The target is the Act minimal PKS acyl carrier protein from Actinomycetes.

Target sequence: MSTLDMPRLKEIMRATADEDTDVDWEGDLLDQPFTDMGFDSLAVLEIATSIQQRFGLVMPDEVVAELTTPRSVIDYVNAHRPATA

Starting binder sequence: MSEKAKIEIEELEEKFIRKMRRILAFIESVKGSDSNPQRGSRLELIIKEAENEIRDFIRRLEEIMSQ

A model of the two together, with the target as the first chain:
């Protein structure tokens, strides 16, 4: 329904984070690679799957592999989200 | 086997079990999503990652037990 923004993405990232992640939640994360924050490929796939379910769009595996930062995820989702009423 | 090694094995087991439970929950989530046309390929990636975690667990266990 609405656009994806950093606060909403942080909620999804928090749900996926574990003891191996190292995230400065109060900092500017937009251009920080997920791998630098300790999110492995499985964690990024989990984030993408959660976004698919919430926003009703498809994020193919090859697209997910190229979305390396929060900014890239936000830009992709907002460009491809279903139209709102 | 030393007390240090027993502690290391227990910590390794706890982390492995938590990771496996997370992977199983993710598999269930993906299987329940009928609208995803790439569900099969996504499951393959998740299973491959589980295989890597199992191999890594066995390797680390063998390293601890060999010392």

Nothing here is measured: every structure and every effect on binding is a computed prediction.

Evaluate changing the binder's isoleucine 46 to leucine and glutamate 49 to arginine: better binder, worse binder, or equivalent? A far worse binder is predicted than the starting design, which stays the baseline, the design to beat. Both original helix 2 residues rest on the target's Leu42, and Glu49 lies near its similarly charged Asp40. Arginine might seem to relieve that repulsion, but the variant cannot be placed reliably on the target, and neither mutation can be blamed alone.

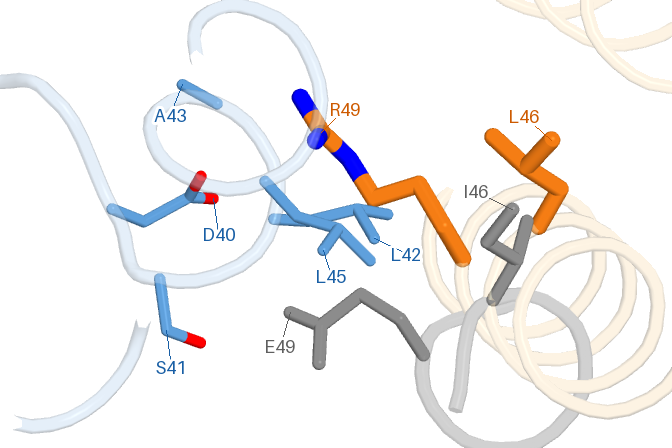
Glutamate 49 to arginine and isoleucine 46 to leucine near the target's Asp40, Leu42 and Leu45, with old side chains gray, new ones orange and target residues blue. These views use one predicted model apiece and draw its polar contacts as dashes; the text counts only contacts that most of the models share.

What would you expect from mutating the binder's leucine 45 to phenylalanine? Expect weaker binding, likely, so the baseline stands. This helix 2 leucine lies against the target's Leu45 and Asp61, whereas phenylalanine keeps only the Leu45 contact. The binder's Arg42 also loses a hydrogen bond to the target's Thr49, suggesting that the larger ring disturbs its neighbors.

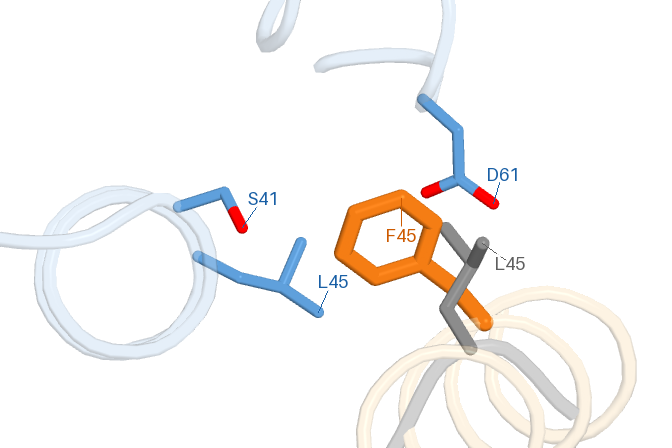
Leucine 45 to phenylalanine, with the target's Ser41, Leu45 and Asp61.

Assume the binder's lysine 15 becomes arginine and asparagine 36 becomes serine. Is binding predicted to drop? No, it is predicted to stay about level, and neither mutation is kept. Lys15 on helix 1 forms a salt bridge with the target's Asp20, and Asn36 on helix 2 grazes its Gln52. Neither replacement holds a lasting contact, so these interactions appear dispensable here.

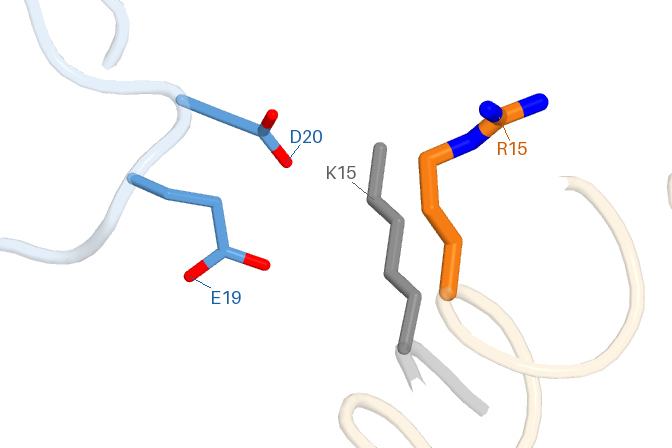
Lysine 15 to arginine, with the target's Glu19 and Asp20.

Does changing the binder's lysine 15 to arginine and phenylalanine 26 to leucine strengthen or weaken the complex? It strengthens the modelled complex, and this variant becomes the baseline. Arg15 now maintains the bridge to the target's Asp20. Leu26, on helix 1, retains phenylalanine's contacts with the target's Leu45, Glu46 and Thr49 but gives up Leu42. The binder's Arg22 and Glu49 settle against the target's Glu46 and Ser41, respectively. A smaller side chain at 26 may let the helices sit closer, though that mutation is not tested alone.

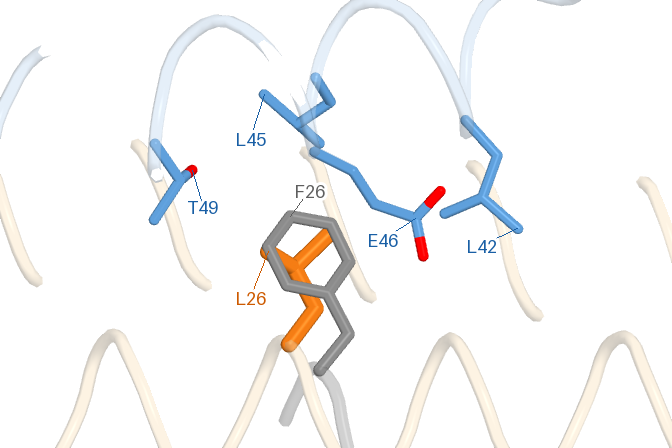
Phenylalanine 26 to leucine, with the target's Leu42, Leu45, Glu46 and Thr49.

Can you tell whether changing the binder's arginine 22 to methionine, isoleucine 46 to asparagine and glutamate 49 to glutamine damages the interface? Yes, binding likely suffers badly, and the variant is discarded. Arg22 on helix 1 bridges the target's Asp18 and Glu46, Ile46 skims its Leu45, and Glu49 hydrogen-bonds to its Ser41. No dependable complex emerges after the changes. Losing a positive charge between two acids is a plausible cause, although the other mutations may contribute.

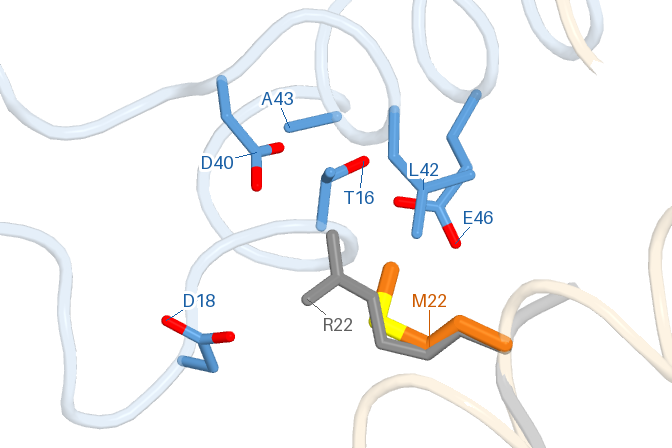
Arginine 22 to methionine, overlaid on the earlier pose, with the target's Asp18, Leu42 and Glu46.

Is the binder better, worse or equivalent with glutamine 38 changed to leucine? Equivalent, by prediction, so the baseline keeps glutamine. Gln38 on helix 2 touches the target's Pro60 and hydrogen-bonds to the backbone of its Asp61. Leucine trades that bond for a nonpolar contact with Val58 while retaining Pro60, apparently an even exchange.

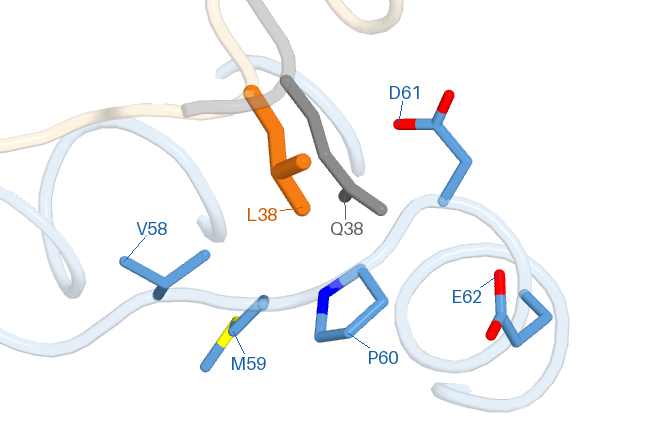
Glutamine 38 to leucine, with the target's Val58, Pro60 and Asp61.

What would you expect if the binder's leucine 26 became isoleucine? Expect much weaker binding, likely, so leucine stays. Leu26 nestles against the target's Leu45, Glu46 and Thr49, but with isoleucine the binding arrangement becomes uncertain. Both are hydrophobic and equal in size, so shape probably matters: isoleucine branches closer to the backbone than leucine or phenylalanine, and suits a helix less well.

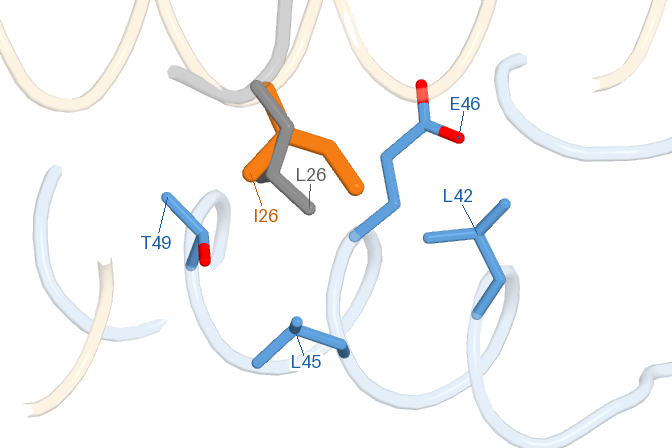
Leucine 26 to isoleucine, with the target's Leu42, Leu45, Glu46 and Thr49.

Suppose the binder's arginine 22 goes to leucine, arginine 42 to leucine and isoleucine 46 to aspartate. Is binding predicted to drop? Yes, steeply, and the baseline is unchanged. Besides Arg22's salt bridges, the baseline has Arg42 on helix 2 pairing with the target's Asp61 and hydrogen-bonding to its Gln52 and Met59 backbone. Leucines can do none of this, and aspartate puts an acid near the target's Leu45. The variant finds no convincing placement, plausibly because it is less complementary to an acidic surface.

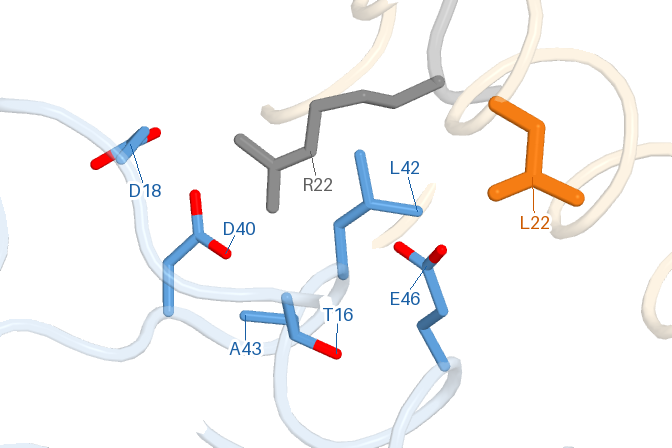
Arginine 22 to leucine, with the target's Asp18, Leu42 and Glu46.

Does mutating the binder's arginine 22 to lysine strengthen or weaken the complex? The prediction is that it strengthens it, making this the baseline. Lysine preserves the bridges to the target's Asp18 and Glu46 and the contact with Leu42, and adds a hydrogen bond to the Thr16 backbone. The binder's Arg18 and Lys19 gain bridges to the target's Asp18 and Asp20, respectively, while its Ser29 loses a hydrogen bond to the target's Gln53. The compact charged tip seems to fit this acidic cluster better.

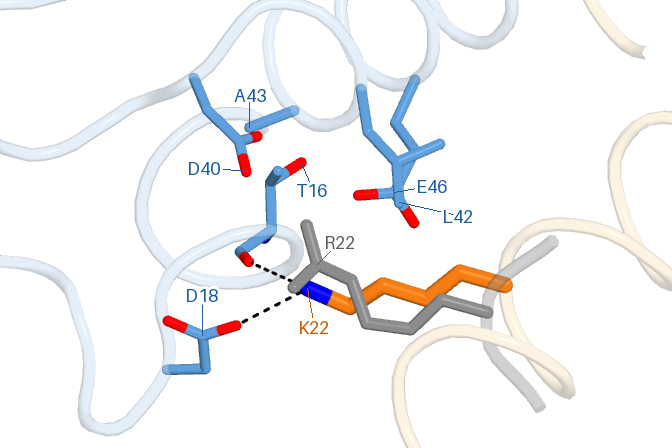
Arginine 22 to lysine, with the target's Thr16, Asp18 and Glu46.

Would changing the binder's leucine 26 to phenylalanine, leucine 45 to serine and glutamate 49 to aspartate damage the interface? Yes, binding likely suffers severely, and none is adopted. Both leucines cover the target's Leu45, while Glu49 hydrogen-bonds to its Ser41 and Leu42 backbone. The variant's position on the target is unresolved. Serine offers little nonpolar surface, aspartate has less reach and phenylalanine adds bulk, but their effects cannot be separated.

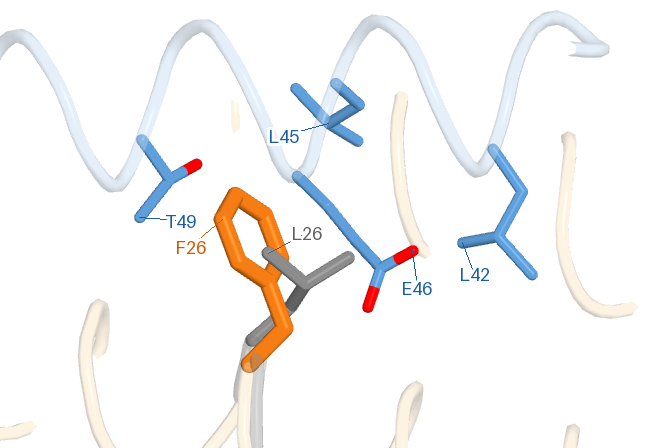
Leucine 26 to phenylalanine, overlaid on the earlier pose, with the target's Leu42, Leu45, Glu46 and Thr49.

Evaluate the binder's glutamine 38 to histidine: better, worse or equivalent? The computed result is equivalent, and glutamine remains. Histidine leans on the target's Val58 in place of Pro60. With leucine also tolerated, this position appears undemanding.

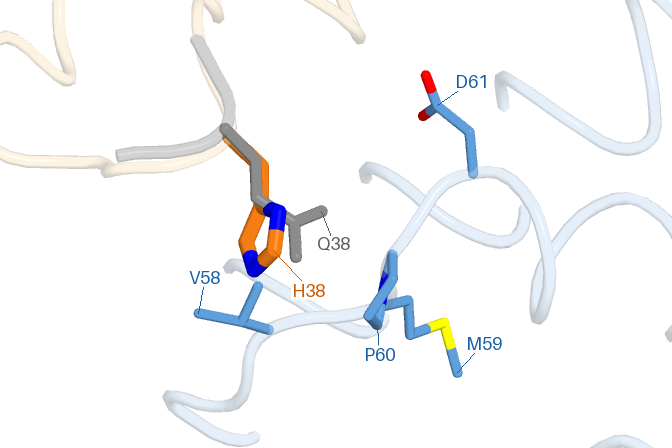
Glutamine 38 to histidine, with the target's Val58 and Pro60.

What would you expect from changing the binder's serine 29 to isoleucine and arginine 55 to aspartate? Expect roughly unchanged binding, so the baseline holds. Ser29 on helix 1 only brushes the target's Thr49 and Gln53, whereas isoleucine sits firmly against both. Position 55 on helix 2 engages the target in neither form. The added contact brings no net gain in this pairing.

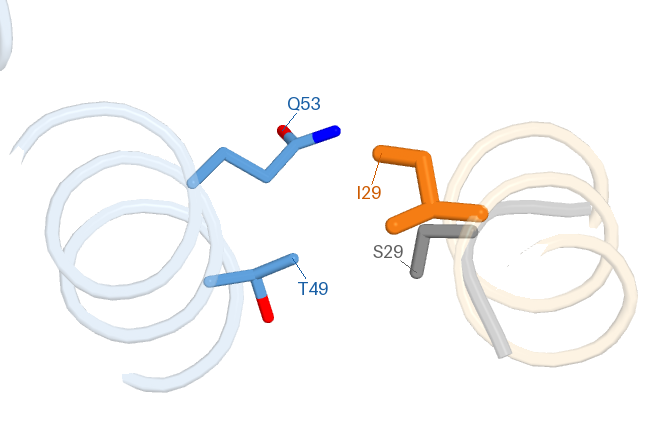
Serine 29 to isoleucine, with the target's Thr49 and Gln53.

Assume the binder's glutamate 14 becomes arginine, serine 29 isoleucine and glutamate 49 leucine. Is binding predicted to drop? No, it is predicted to rise, and all three enter the baseline. Position 14 on helix 1 stays off the interface, and Ile29 again meets the target's Thr49 and Gln53. Leu49 gives up glutamate's hydrogen bonds but lies against the target's Ser41, Leu42 and Leu45. The binder's Arg18 and Glu53 lose packing against the target's Glu19 and Leu42, respectively. Better nonpolar coverage and less negative charge could both help, though no mutation is isolated.

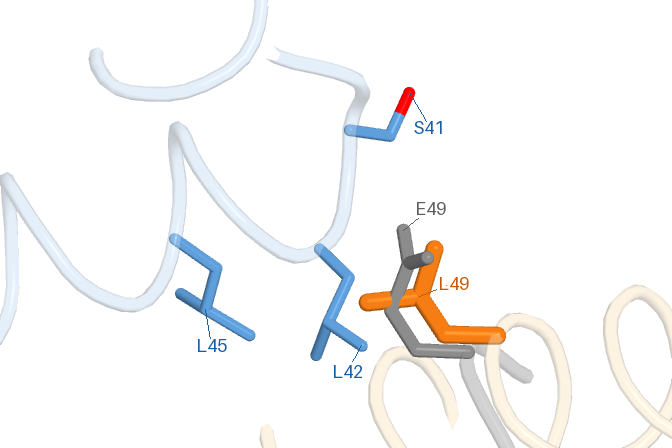
Glutamate 49 to leucine, with the target's Ser41, Leu42 and Leu45.

Does changing the binder's isoleucine 23 to valine and arginine 60 to glutamate strengthen or weaken the complex? It greatly weakens the modelled complex, and both are dropped. Valine on helix 1 still touches the target's Leu42, and position 60 on helix 2 makes no lasting contact either way. However, the binder's Arg15 loses its bridge to the target's Asp20, and Lys22 its bond to the target's Thr16 backbone. Looser packing or added negative charge may contribute, but the contacts do not fully explain so large a decline.

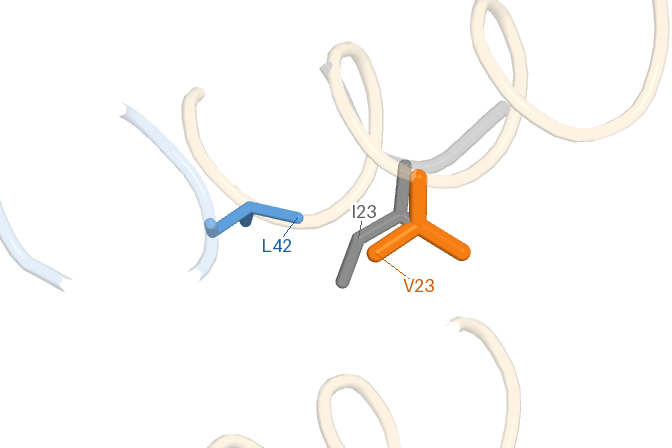
Isoleucine 23 to valine, with the target's Leu42.

Can you tell whether the binder's isoleucine 7 to arginine harms the interface? No harm is expected: binding likely holds, and the baseline is retained. Neither side chain at this helix 1 position engages the target, and the extra positive charge brings no evident benefit.

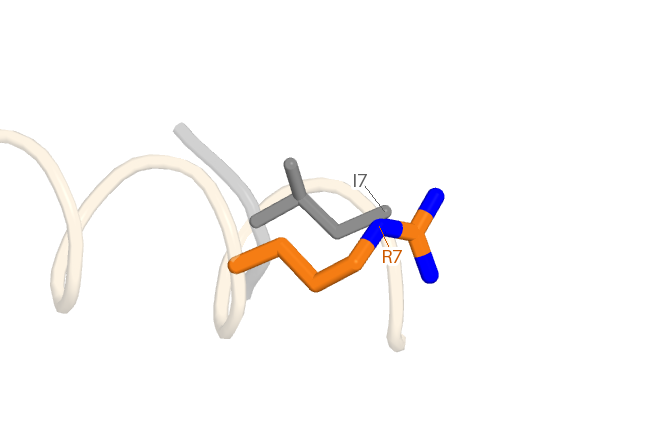
Isoleucine 7 to arginine, with no target residue close enough to draw.

Is the binder better, worse or equivalent with isoleucine 23 to leucine, arginine 42 to glutamine and leucine 49 to arginine? Far worse, by prediction, so the baseline stays. Leu23 still meets the target's Leu42, but Arg49 keeps only that residue of leucine's three partners. Gln42 merely grazes the target's Gln52, losing arginine's links to Leu45, Met59 and Asp61. The binder shifts, and its Arg18 and Lys19 lose bridges to the target's Glu19, Asp20 and Asp40. Weakened anchoring of helix 2 may unsettle helix 1 as well.

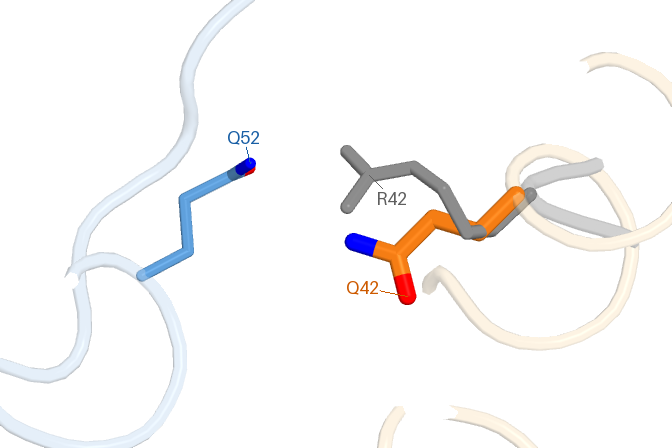
Arginine 42 to glutamine, with the old binder overlaid on the new pose, beside the target's Gln52.

What would you expect from the binder's lysine 19 to isoleucine and leucine 26 to phenylalanine? Expect much weaker binding, likely, and neither is carried forward. Lys19 on helix 1 bridges the target's Asp20 and Asp40 and lies along its Leu42, while Leu26 fits against its Leu45, Glu46 and Thr49. The variant has no trustworthy docked structure. Isoleucine cannot form salt bridges, and the ring may crowd its site, so either could be responsible.

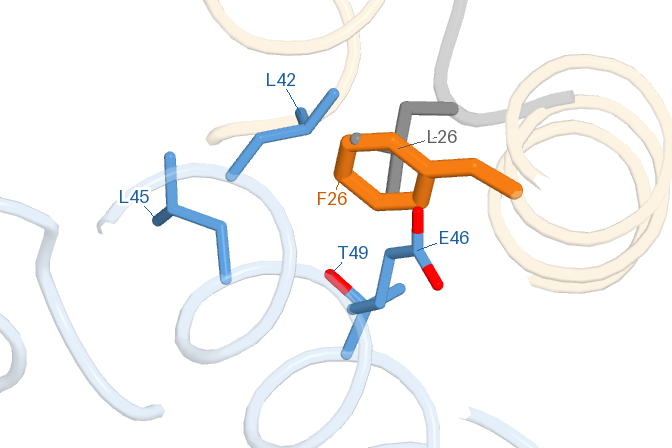
Leucine 26 to phenylalanine, with the target's Leu42, Leu45, Glu46 and Thr49.

Suppose the binder's isoleucine 9 becomes valine. Is binding predicted to drop? No, it is predicted to stay level, leaving the baseline as it is. This helix 1 position is off the interface before and after, so trimming one methyl group presumably costs little.

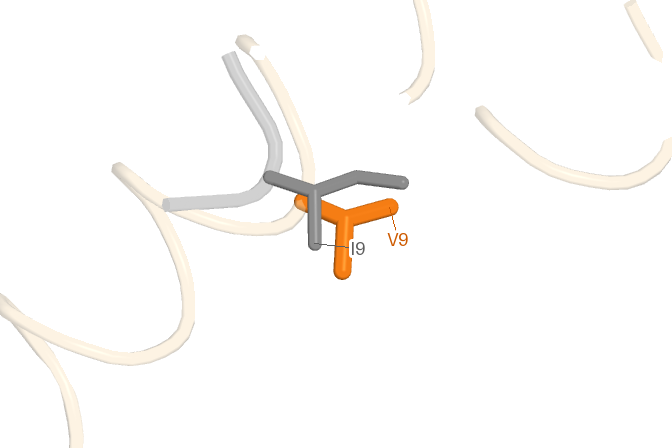
Isoleucine 9 to valine, with no target residue near enough to show.

Does changing the binder's lysine 19 to arginine and glycine 40 to arginine strengthen or weaken the complex? It strengthens the computed complex, and the variant becomes the baseline. Arg19 keeps lysine's contacts with the target's Asp20, Asp40 and Leu42, while position 40 on helix 2 remains off the interface. The binder's Arg18 regains packing against the target's Glu19, and Leu49 loses touch with the target's Ser41. These modest shifts leave the gain unexplained; arginine's broader charged group or a steadier helix without glycine might account for it.

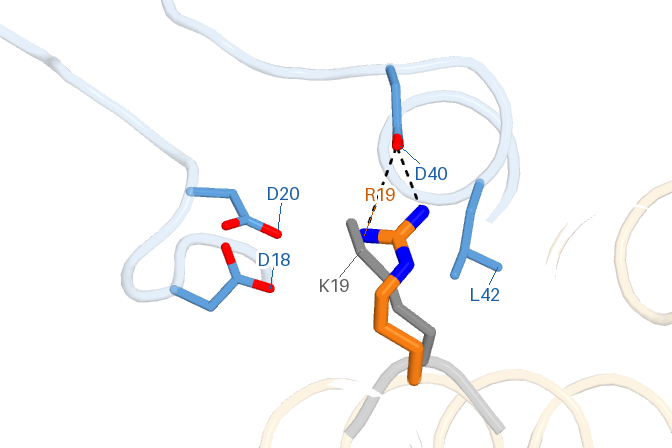
Lysine 19 to arginine, with the target's Asp20, Asp40 and Leu42.

That variant is the best overall, with a confidently modelled interface and far better predicted binding than the starting design.

Final binder sequence: MSEKAKIEIEELERRFIRRMRKILALIEIVKGSDSNPQRRSRLELIIKLAENEIRDFIRRLEEIMSQ

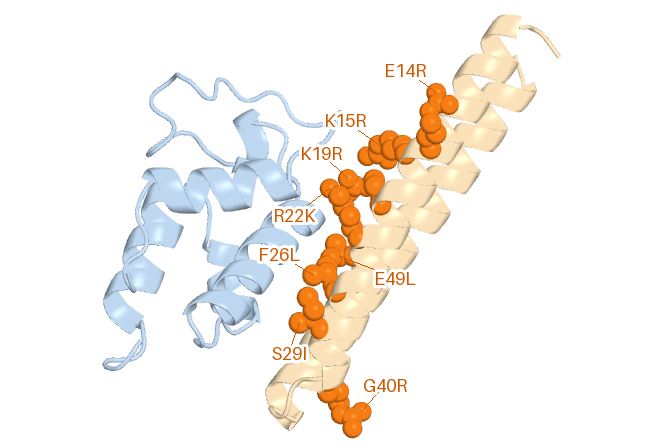
The whole final complex, with the target pale blue, the binder pale orange and side chains that differ from the start as orange spheres.

For this target, the predictions favor positive charges around a compact hydrophobic center. On helix 1, the binder's Arg15, Arg18 and Arg19 serve the target's acidic Asp18, Glu19, Asp20 and Asp40, and lysine beats arginine at binder position 22, between the target's Asp18 and Glu46. On helix 2, Arg42 and Ser41 hold the target's Asp61. The binder's Ile23, Leu26, Leu45 and Leu49 cover the target's Leu42 and Leu45, with Ile29 extending to its Thr49 and Gln53. Binder position 38 tolerates varied side chains.

The predictions argue most directly against isoleucine at binder position 26 and phenylalanine at 45. Variants that remove the positive charge at 19, 22 or 42, put arginine at 49, restore phenylalanine at 26 or replace Ile23 also fare badly, though always with other mutations present.